The starting design is a nanobody set against the rhodanese domain of YrkF, a putative sulfur carrier protein from Bacillus subtilis.

Target: SDESLNILDVREIEEYEKAHIPGVVHIPLGEVEKRANELNENDEIYIICHSGRRSEMAARTMKKQGFKKVINVVPGMRDWTGKTE

Starting nanobody: EVQLVESGGGVVQPGGSLRLSCAASGFTISGYVLYWYRQAAGIERELIASIISKRLILYVDSVKGRFTISRDNSENTMYLQMNSLRAEDTGLYYCTASEGLYDFGGGGDDDAYWGQGTLVTVSS

Structure prediction before any mutation:
Amino acid sequence: SDESLNILDVREIEEYEKAHIPGVVHIPLGEVEKRANELNENDEIYIICHSGRRSEMAARTMKKQGFKKVINVVPGMRDWTGKTE
Amino acid sequence: EVQLVESGGGVVQPGGSLRLSCAASGFTISGYVLYWYRQAAGIERELIASIISKRLILYVDSVKGRFTISRDNSENTMYLQMNSLRAEDTGLYYCTASEGLYDFGGGGDDDAYWGQGTLVTVSS
Repeated sequence: SDESLNILDVREIEEYEKAHIPGVVHIPLGEVEKRANELNENDEIYIICHSGRRSEMAARTMKKQGFKKVINVVPGMRDWTGKTE
Repeated sequence: EVQLVESGGGVVQPGGSLRLSCAASGFTISGYVLYWYRQAAGIERELIASIISKRLILYVDSVKGRFTISRDNSENTMYLQMNSLRAEDTGLYYCTASEGLYDFGGGGDDDAYWGQGTLVTVSS
């Protein structure tokens, strides 16, 4: 459904704690390689960061690990006007 | 044959509106991430809006509140409604359809389809 997106925020903890999209999974970019198994590789995963560069790097890492559909969200949180907590 | 064809560009005065269309043939846009780019003379092409999913639509600051991106899957067409146009909006507007991986590295994205562009001129 369009109501439930699997969003992964790959920004650093300090950025995340200031403001983040409600309900996202948070794994800083440097931890993605070892922690991507916390996500289901058969899910459609939307990856967001500040401007899109870190989310691209995370997306490429996760594709190499077998994730079938990963989308790096651009522009990122810099331009986000939706709900945050 | 796979094609994206932009239309709707033209000459408009500042404060005016234009609606651009991006019609796809040879594939179905519903499975793709959709973008609009623009390129002013002497400037690198810039991303201005994206439809990542039905609920995940994003804009750069320079167009927020003035431009609206949308898609009509039954028409296999994406749109860009441009209101309150400014001279700075002048440029060649391109649409793209991508499988979801946006490549900041700048190499050609072999999984993306591109249109030829439609010219928008905002003359004072």

Numbering runs sequentially along each chain, without an antibody scheme. The binder's CDR2 covers a largely hydrophobic target surface formed by Leu5, Tyr46, Val73, Pro75 and Trp80. CDR3 hydrogen-bonds through its backbone to target Asn72 and reaches Glu56 and Arg60. All structures and binding effects here are computed, and none has been tested experimentally. Each mutant is compared with the baseline, the best design so far.

## Mutant 1

Problem: Binder Leu101 rests against target Arg60, while binder Phe104 touches Ser51, Gly52, Arg53 and Val74. Would Leu101→Asp/Phe104→Tyr be a gain or a loss for binding?

Solution: A large predicted loss, with no reliable placement on the target. Added polarity may spoil CDR3 packing, but either replacement could be responsible.

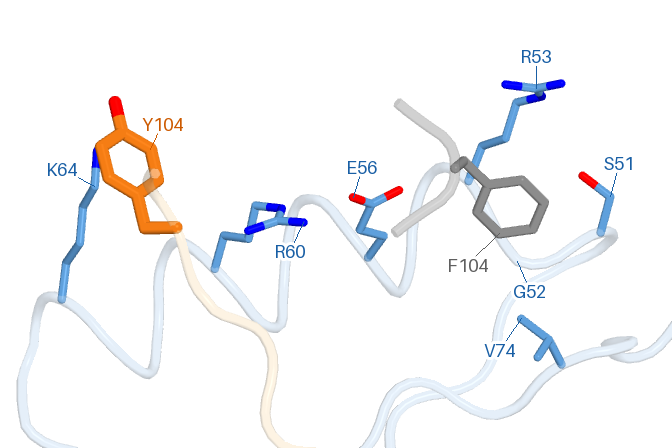
Phe104→Tyr overlaid on the baseline pose, old side chain gray and new orange, with target residues including Ser51, Arg53 and Val74 blue. Dashes in these pictures mark polar contacts in a single prediction; some don't hold up in repeat predictions, and the text doesn't count them.

## Mutant 2

Problem: Val33 in CDR1 grazes target Ile71, and binder Phe104 supplements its packing with a backbone hydrogen bond to Glu56. What verdict would you give Val33→Trp/Phe104→Leu?

Solution: Unfavourable; predicted binding falls sharply. No dependable pose emerges, so crowding by tryptophan and loss of the phenyl ring both remain possible causes.

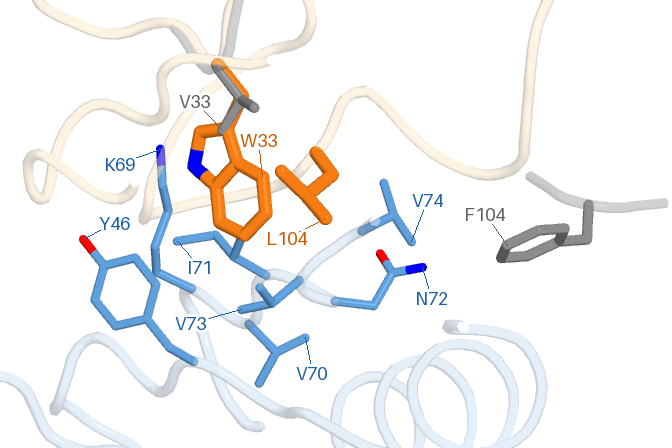
Val33→Trp/Phe104→Leu on the baseline pose, with target Tyr46, Ile71 and Val74.

## Mutant 3

Problem: Tyr35 in CDR1 contacts target Val74, and binder Leu101 contacts Arg60. Would Tyr35→Leu/Leu101→Tyr bind more weakly than the baseline, or more strongly?

Solution: Far more weakly, the prediction says. The complex is too uncertain for its contacts to explain why.

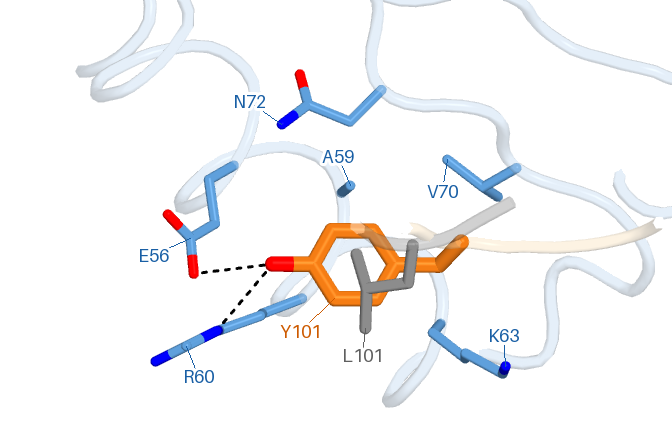
Leu101→Tyr with target Glu56, Arg60 and Lys63.

## Mutant 4

Problem: Tyr102 in CDR3 lies against target Val74, its backbone hydrogen-bonded to Asn72. How does Tyr102→Thr bind compared with the baseline?

Solution: It is predicted to bind more tightly and becomes the baseline. Thr102 hydrogen-bonds to target Glu56 and Asn72, and its backbone to Glu56 and Arg60. Its short, hydroxyl-bearing side chain seems to suit these polar neighbours. Binder Phe104 loses its backbone bond to Glu56, but binder Asp103 no longer sits near that like charge, which may ease repulsion.

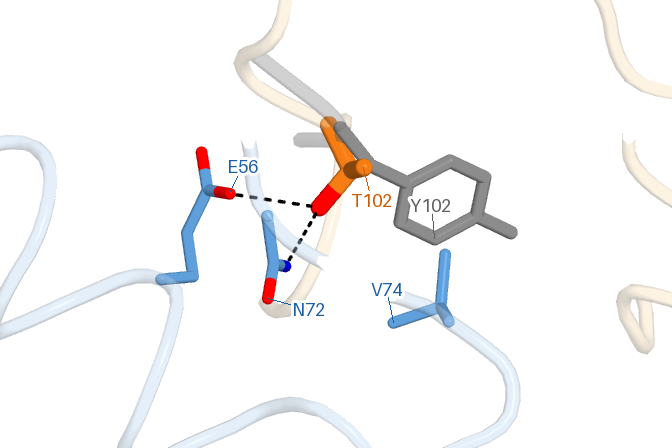
Tyr102→Thr with target Glu56, Asn72 and Val74.

## Mutant 5

Problem: Ile52 in CDR2 touches target Tyr46 and Val73; Asp109 in CDR3 has no lasting contact. What does Ile52→Phe/Asp109→Tyr do to affinity?

Solution: It greatly reduces predicted affinity and leaves the pose unresolved. Phenylalanine may be too bulky here, though an effect from position 109 cannot be excluded.

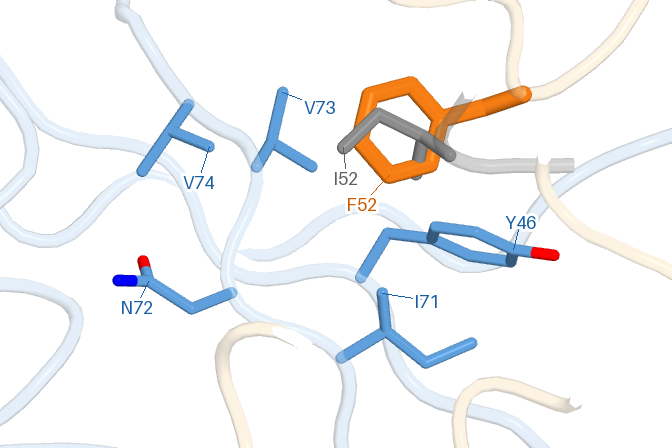
Ile52→Phe with target Tyr46, Ile71 and Val73.

## Mutant 6

Problem: Gly100 in CDR3 hydrogen-bonds to target Asn72, backbone to backbone. Would Gly100→Ile be a gain or a loss?

Solution: A large computed loss, without a convincing bound arrangement. Glycine permits close approach and unusual backbone angles, and a branched side chain probably interferes with one or both.

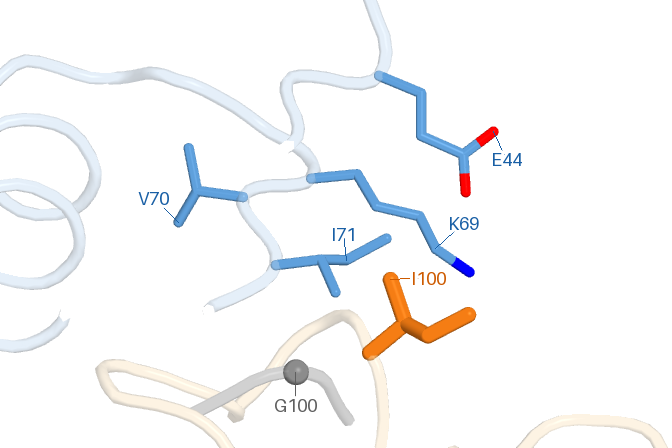
Gly100→Ile on the baseline pose, with target Lys69, Val70 and Ile71.

## Mutant 7

Problem: Ser53 in CDR2 sits against target Tyr46. What is your verdict on Ser53→Trp?

Solution: Unfavourable; modelled binding drops steeply. Trp53 meets target Lys69 instead, and binder Ile52 picks up Ile71. The large ring may not fit where serine sits, and the new contacts apparently do not compensate.

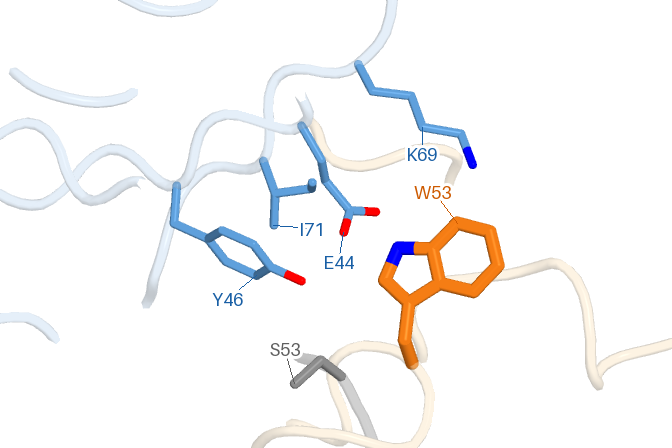
Ser53→Trp with target Tyr46, Lys69 and Ile71.

## Mutant 8

Problem: Leu58 in CDR2 nestles against target Pro75 and Trp80. Would Leu58→Val make binding weaker or stronger?

Solution: Much weaker, by prediction. Valine keeps Pro75 but loses Trp80, suggesting that reach matters as well as hydrophobicity. Binder Thr102 and Phe104 also lose packing against target Asn72 and Glu56, respectively.

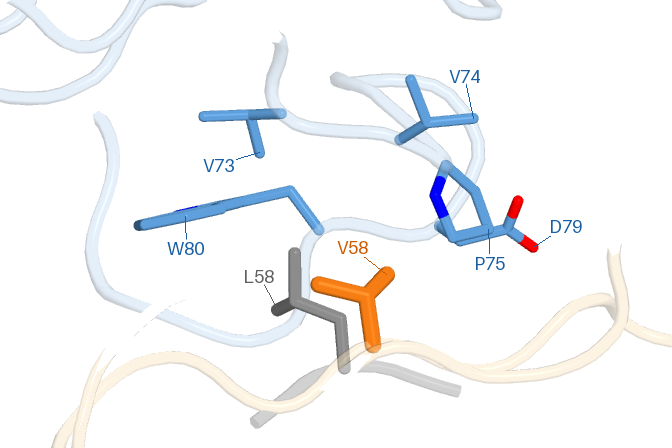
Leu58→Val with target Pro75 and Trp80.

## Mutant 9

Problem: Binder Ile52 touches target Tyr46 and Val73, while binder Thr102 hydrogen-bonds to Glu56, Arg60 and Asn72. How does Ile52→Leu/Thr102→Leu compare with the baseline?

Solution: It binds more tightly in the model, and both replacements carry forward. Leu52 contacts target Ile71 and Val73; Leu102 has only a backbone hydrogen bond to Asn72. Binder Leu56, Asp61 and Phe104 gain packing against target Tyr46, Asp79 and Arg78, respectively, while binder Leu101 leaves Glu56, Ala59 and Arg60. Repacking may outweigh the lost hydrogen bonds, but neither replacement can be credited alone.

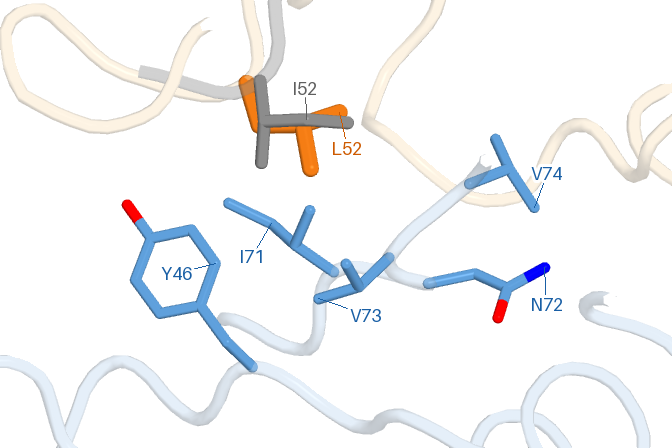
Ile52→Leu with target Tyr46, Ile71 and Val73.

## Mutant 10

Problem: Binder Leu101 now leans on Lys63 in a target helix. What does Leu101→Asn do to affinity?

Solution: It cuts expected affinity severely, and no clear pose remains. Leucine probably suits the hydrocarbon stem of lysine better than a polar amide does.

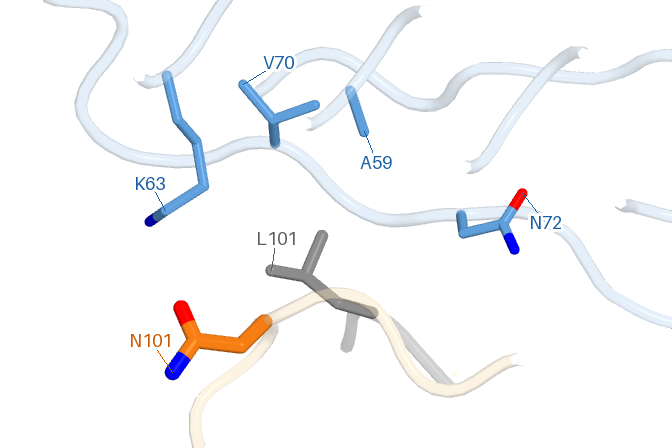
Leu101→Asn on the baseline pose, with target Ala59 and Lys63.

## Mutant 11

Problem: In CDR3, Ser98 has no consistent target contact, and Asp103 only brushes target Asn72 and Val74. Is Ser98→Ile/Asp103→Tyr a gain or a loss?

Solution: A heavy predicted loss, with the binder's position uncertain. These sparse contacts do not explain it; the larger side chains might reshape the loop.

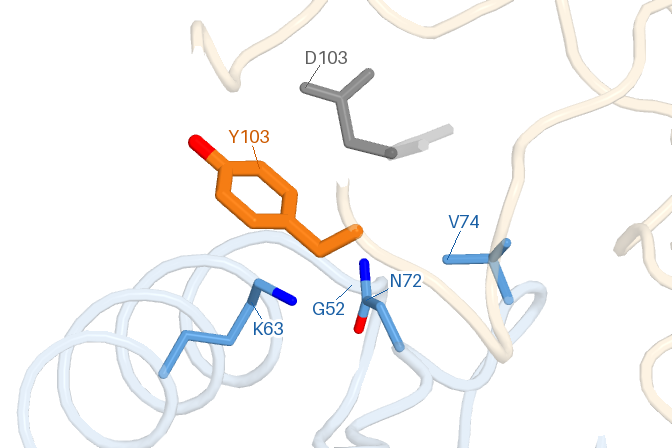
Asp103→Tyr on the baseline pose, with target Asn72 and Val74.

## Mutant 12

Problem: Binder Val33 now packs against Ile71 on a target strand. What verdict does Val33→Tyr deserve?

Solution: Unfavourable; computed binding falls a long way, with no trustworthy pose. This suggests little room for an aromatic ring, consistent with the earlier mutant containing Trp33.

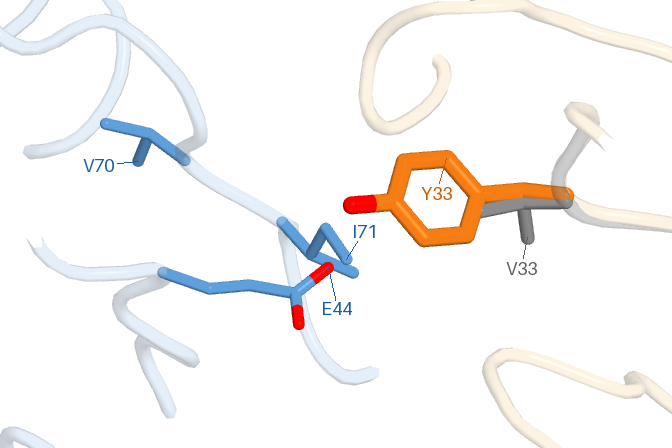
Val33→Tyr on the baseline pose, with target Glu44, Val70 and Ile71.

## Mutant 13

Problem: Binder Leu52 covers target Ile71 and Val73, and binder Leu58 covers Pro75 and Trp80. Would Leu52→Val/Leu58→Pro bind more weakly or more strongly?

Solution: Far more weakly in the model, which finds no settled complex. Both replacements shorten the reach, and proline may distort the backbone, but their effects cannot be separated.

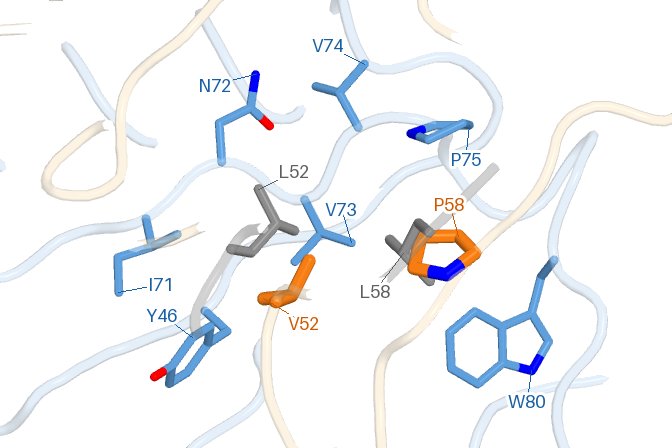
Leu52→Val/Leu58→Pro with target Ile71, Val73, Pro75 and Trp80.

## Mutant 14

Problem: Starting from those same leucine contacts, how does Leu52→Ile/Leu58→Gln bind compared with the baseline?

Solution: It is predicted to bind much more weakly and cannot be placed reliably. Earlier baselines accommodate Ile52, so suspicion falls on glutamine, although this pair does not isolate it.

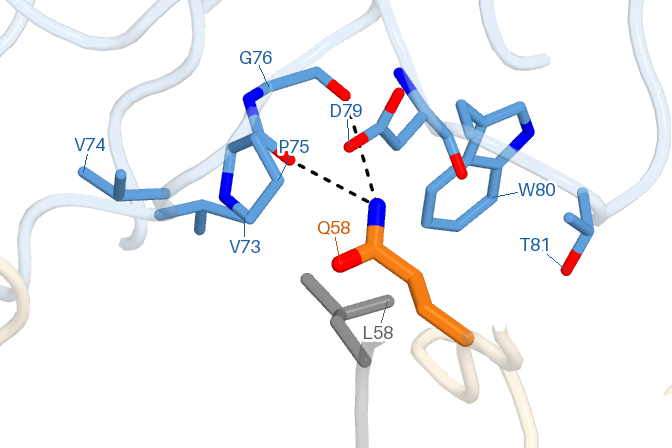
Leu58→Gln with target Pro75, Trp80 and Thr81.

## Mutant 15

Problem: Keep binder Leu52 and change only the leucine touching target Pro75 and Trp80. What does Leu58→Gln do to affinity?

Solution: It strongly reduces predicted affinity, again without a clear pose. Glutamine alone is enough, probably because its amide is a poor partner for those rings.

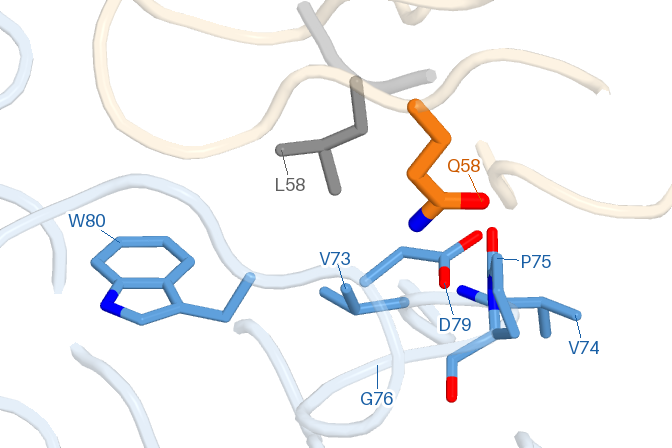
Leu58→Gln with target Val73, Pro75 and Trp80.

## Mutant 16

Problem: In CDR2, Ser50 hydrogen-bonds to the backbone of target Val74, and Arg55 skims target Asp2, Ser4 and Leu5. Would Ser50→Asn/Arg55→Asp be a gain or a loss?

Solution: A large predicted loss, with no well-defined complex. Asparagine may upset the hydrogen bond, or aspartate may repel target Asp2.

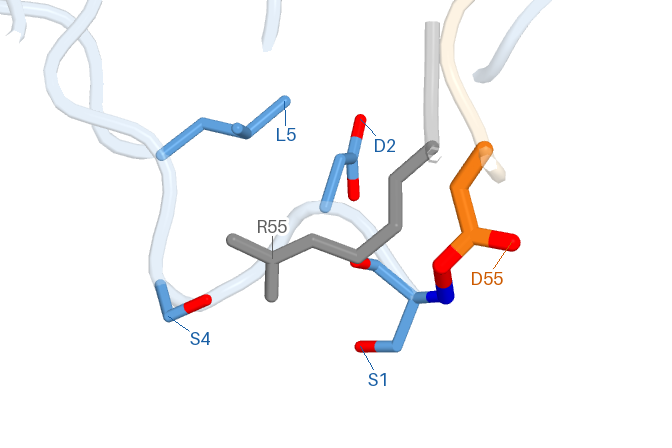
Arg55→Asp with target Asp2, Ser4 and Leu5.

## What the target wants

The best of the series is mutant 9, which differs from the start by Ile52→Leu/Tyr102→Leu. It is predicted to bind far better than the start, with moderate confidence in its interface.

Final nanobody: EVQLVESGGGVVQPGGSLRLSCAASGFTISGYVLYWYRQAAGIERELIASILSKRLILYVDSVKGRFTISRDNSENTMYLQMNSLRAEDTGLYYCTASEGLLDFGGGGDDDAYWGQGTLVTVSS

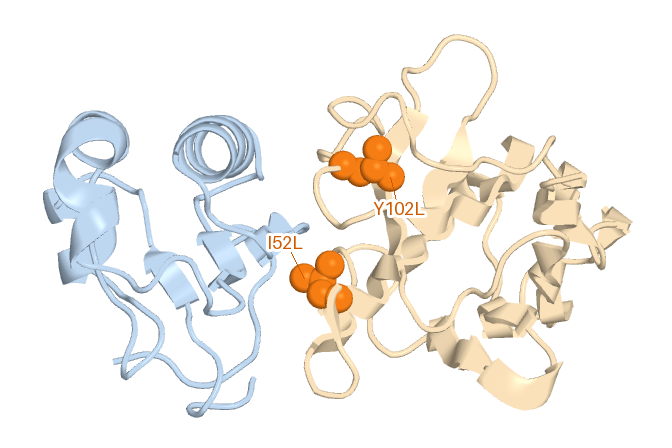
The final complex, target pale blue and binder pale orange, with side chains that differ from the start as orange spheres.

The predictions favour medium-sized aliphatic side chains on the binder: Val33 and Leu52 against target Ile71, with Leu52 also reaching Val73; Leu56 against Leu5, Tyr46 and Trp80; Leu58 against Pro75 and Trp80; and Leu101 against Lys63. At binder position 102, threonine is favoured over tyrosine, while leucine is supported only in company with Leu52.

The favoured design also keeps hydrogen bonds from binder Ser50 and Lys64 to the target backbone at Val74 and Asp79, respectively, and from the backbone of binder Gly100 and Leu102 to target Asn72.

Single replacements in the binder argue against large aromatics at 33 and 53, bulk at 100, a shorter or polar side chain at 58, and a polar one at 101. Warnings about binder Tyr35, Ser50 and Phe104 are less firm, because those residues change only in paired replacements.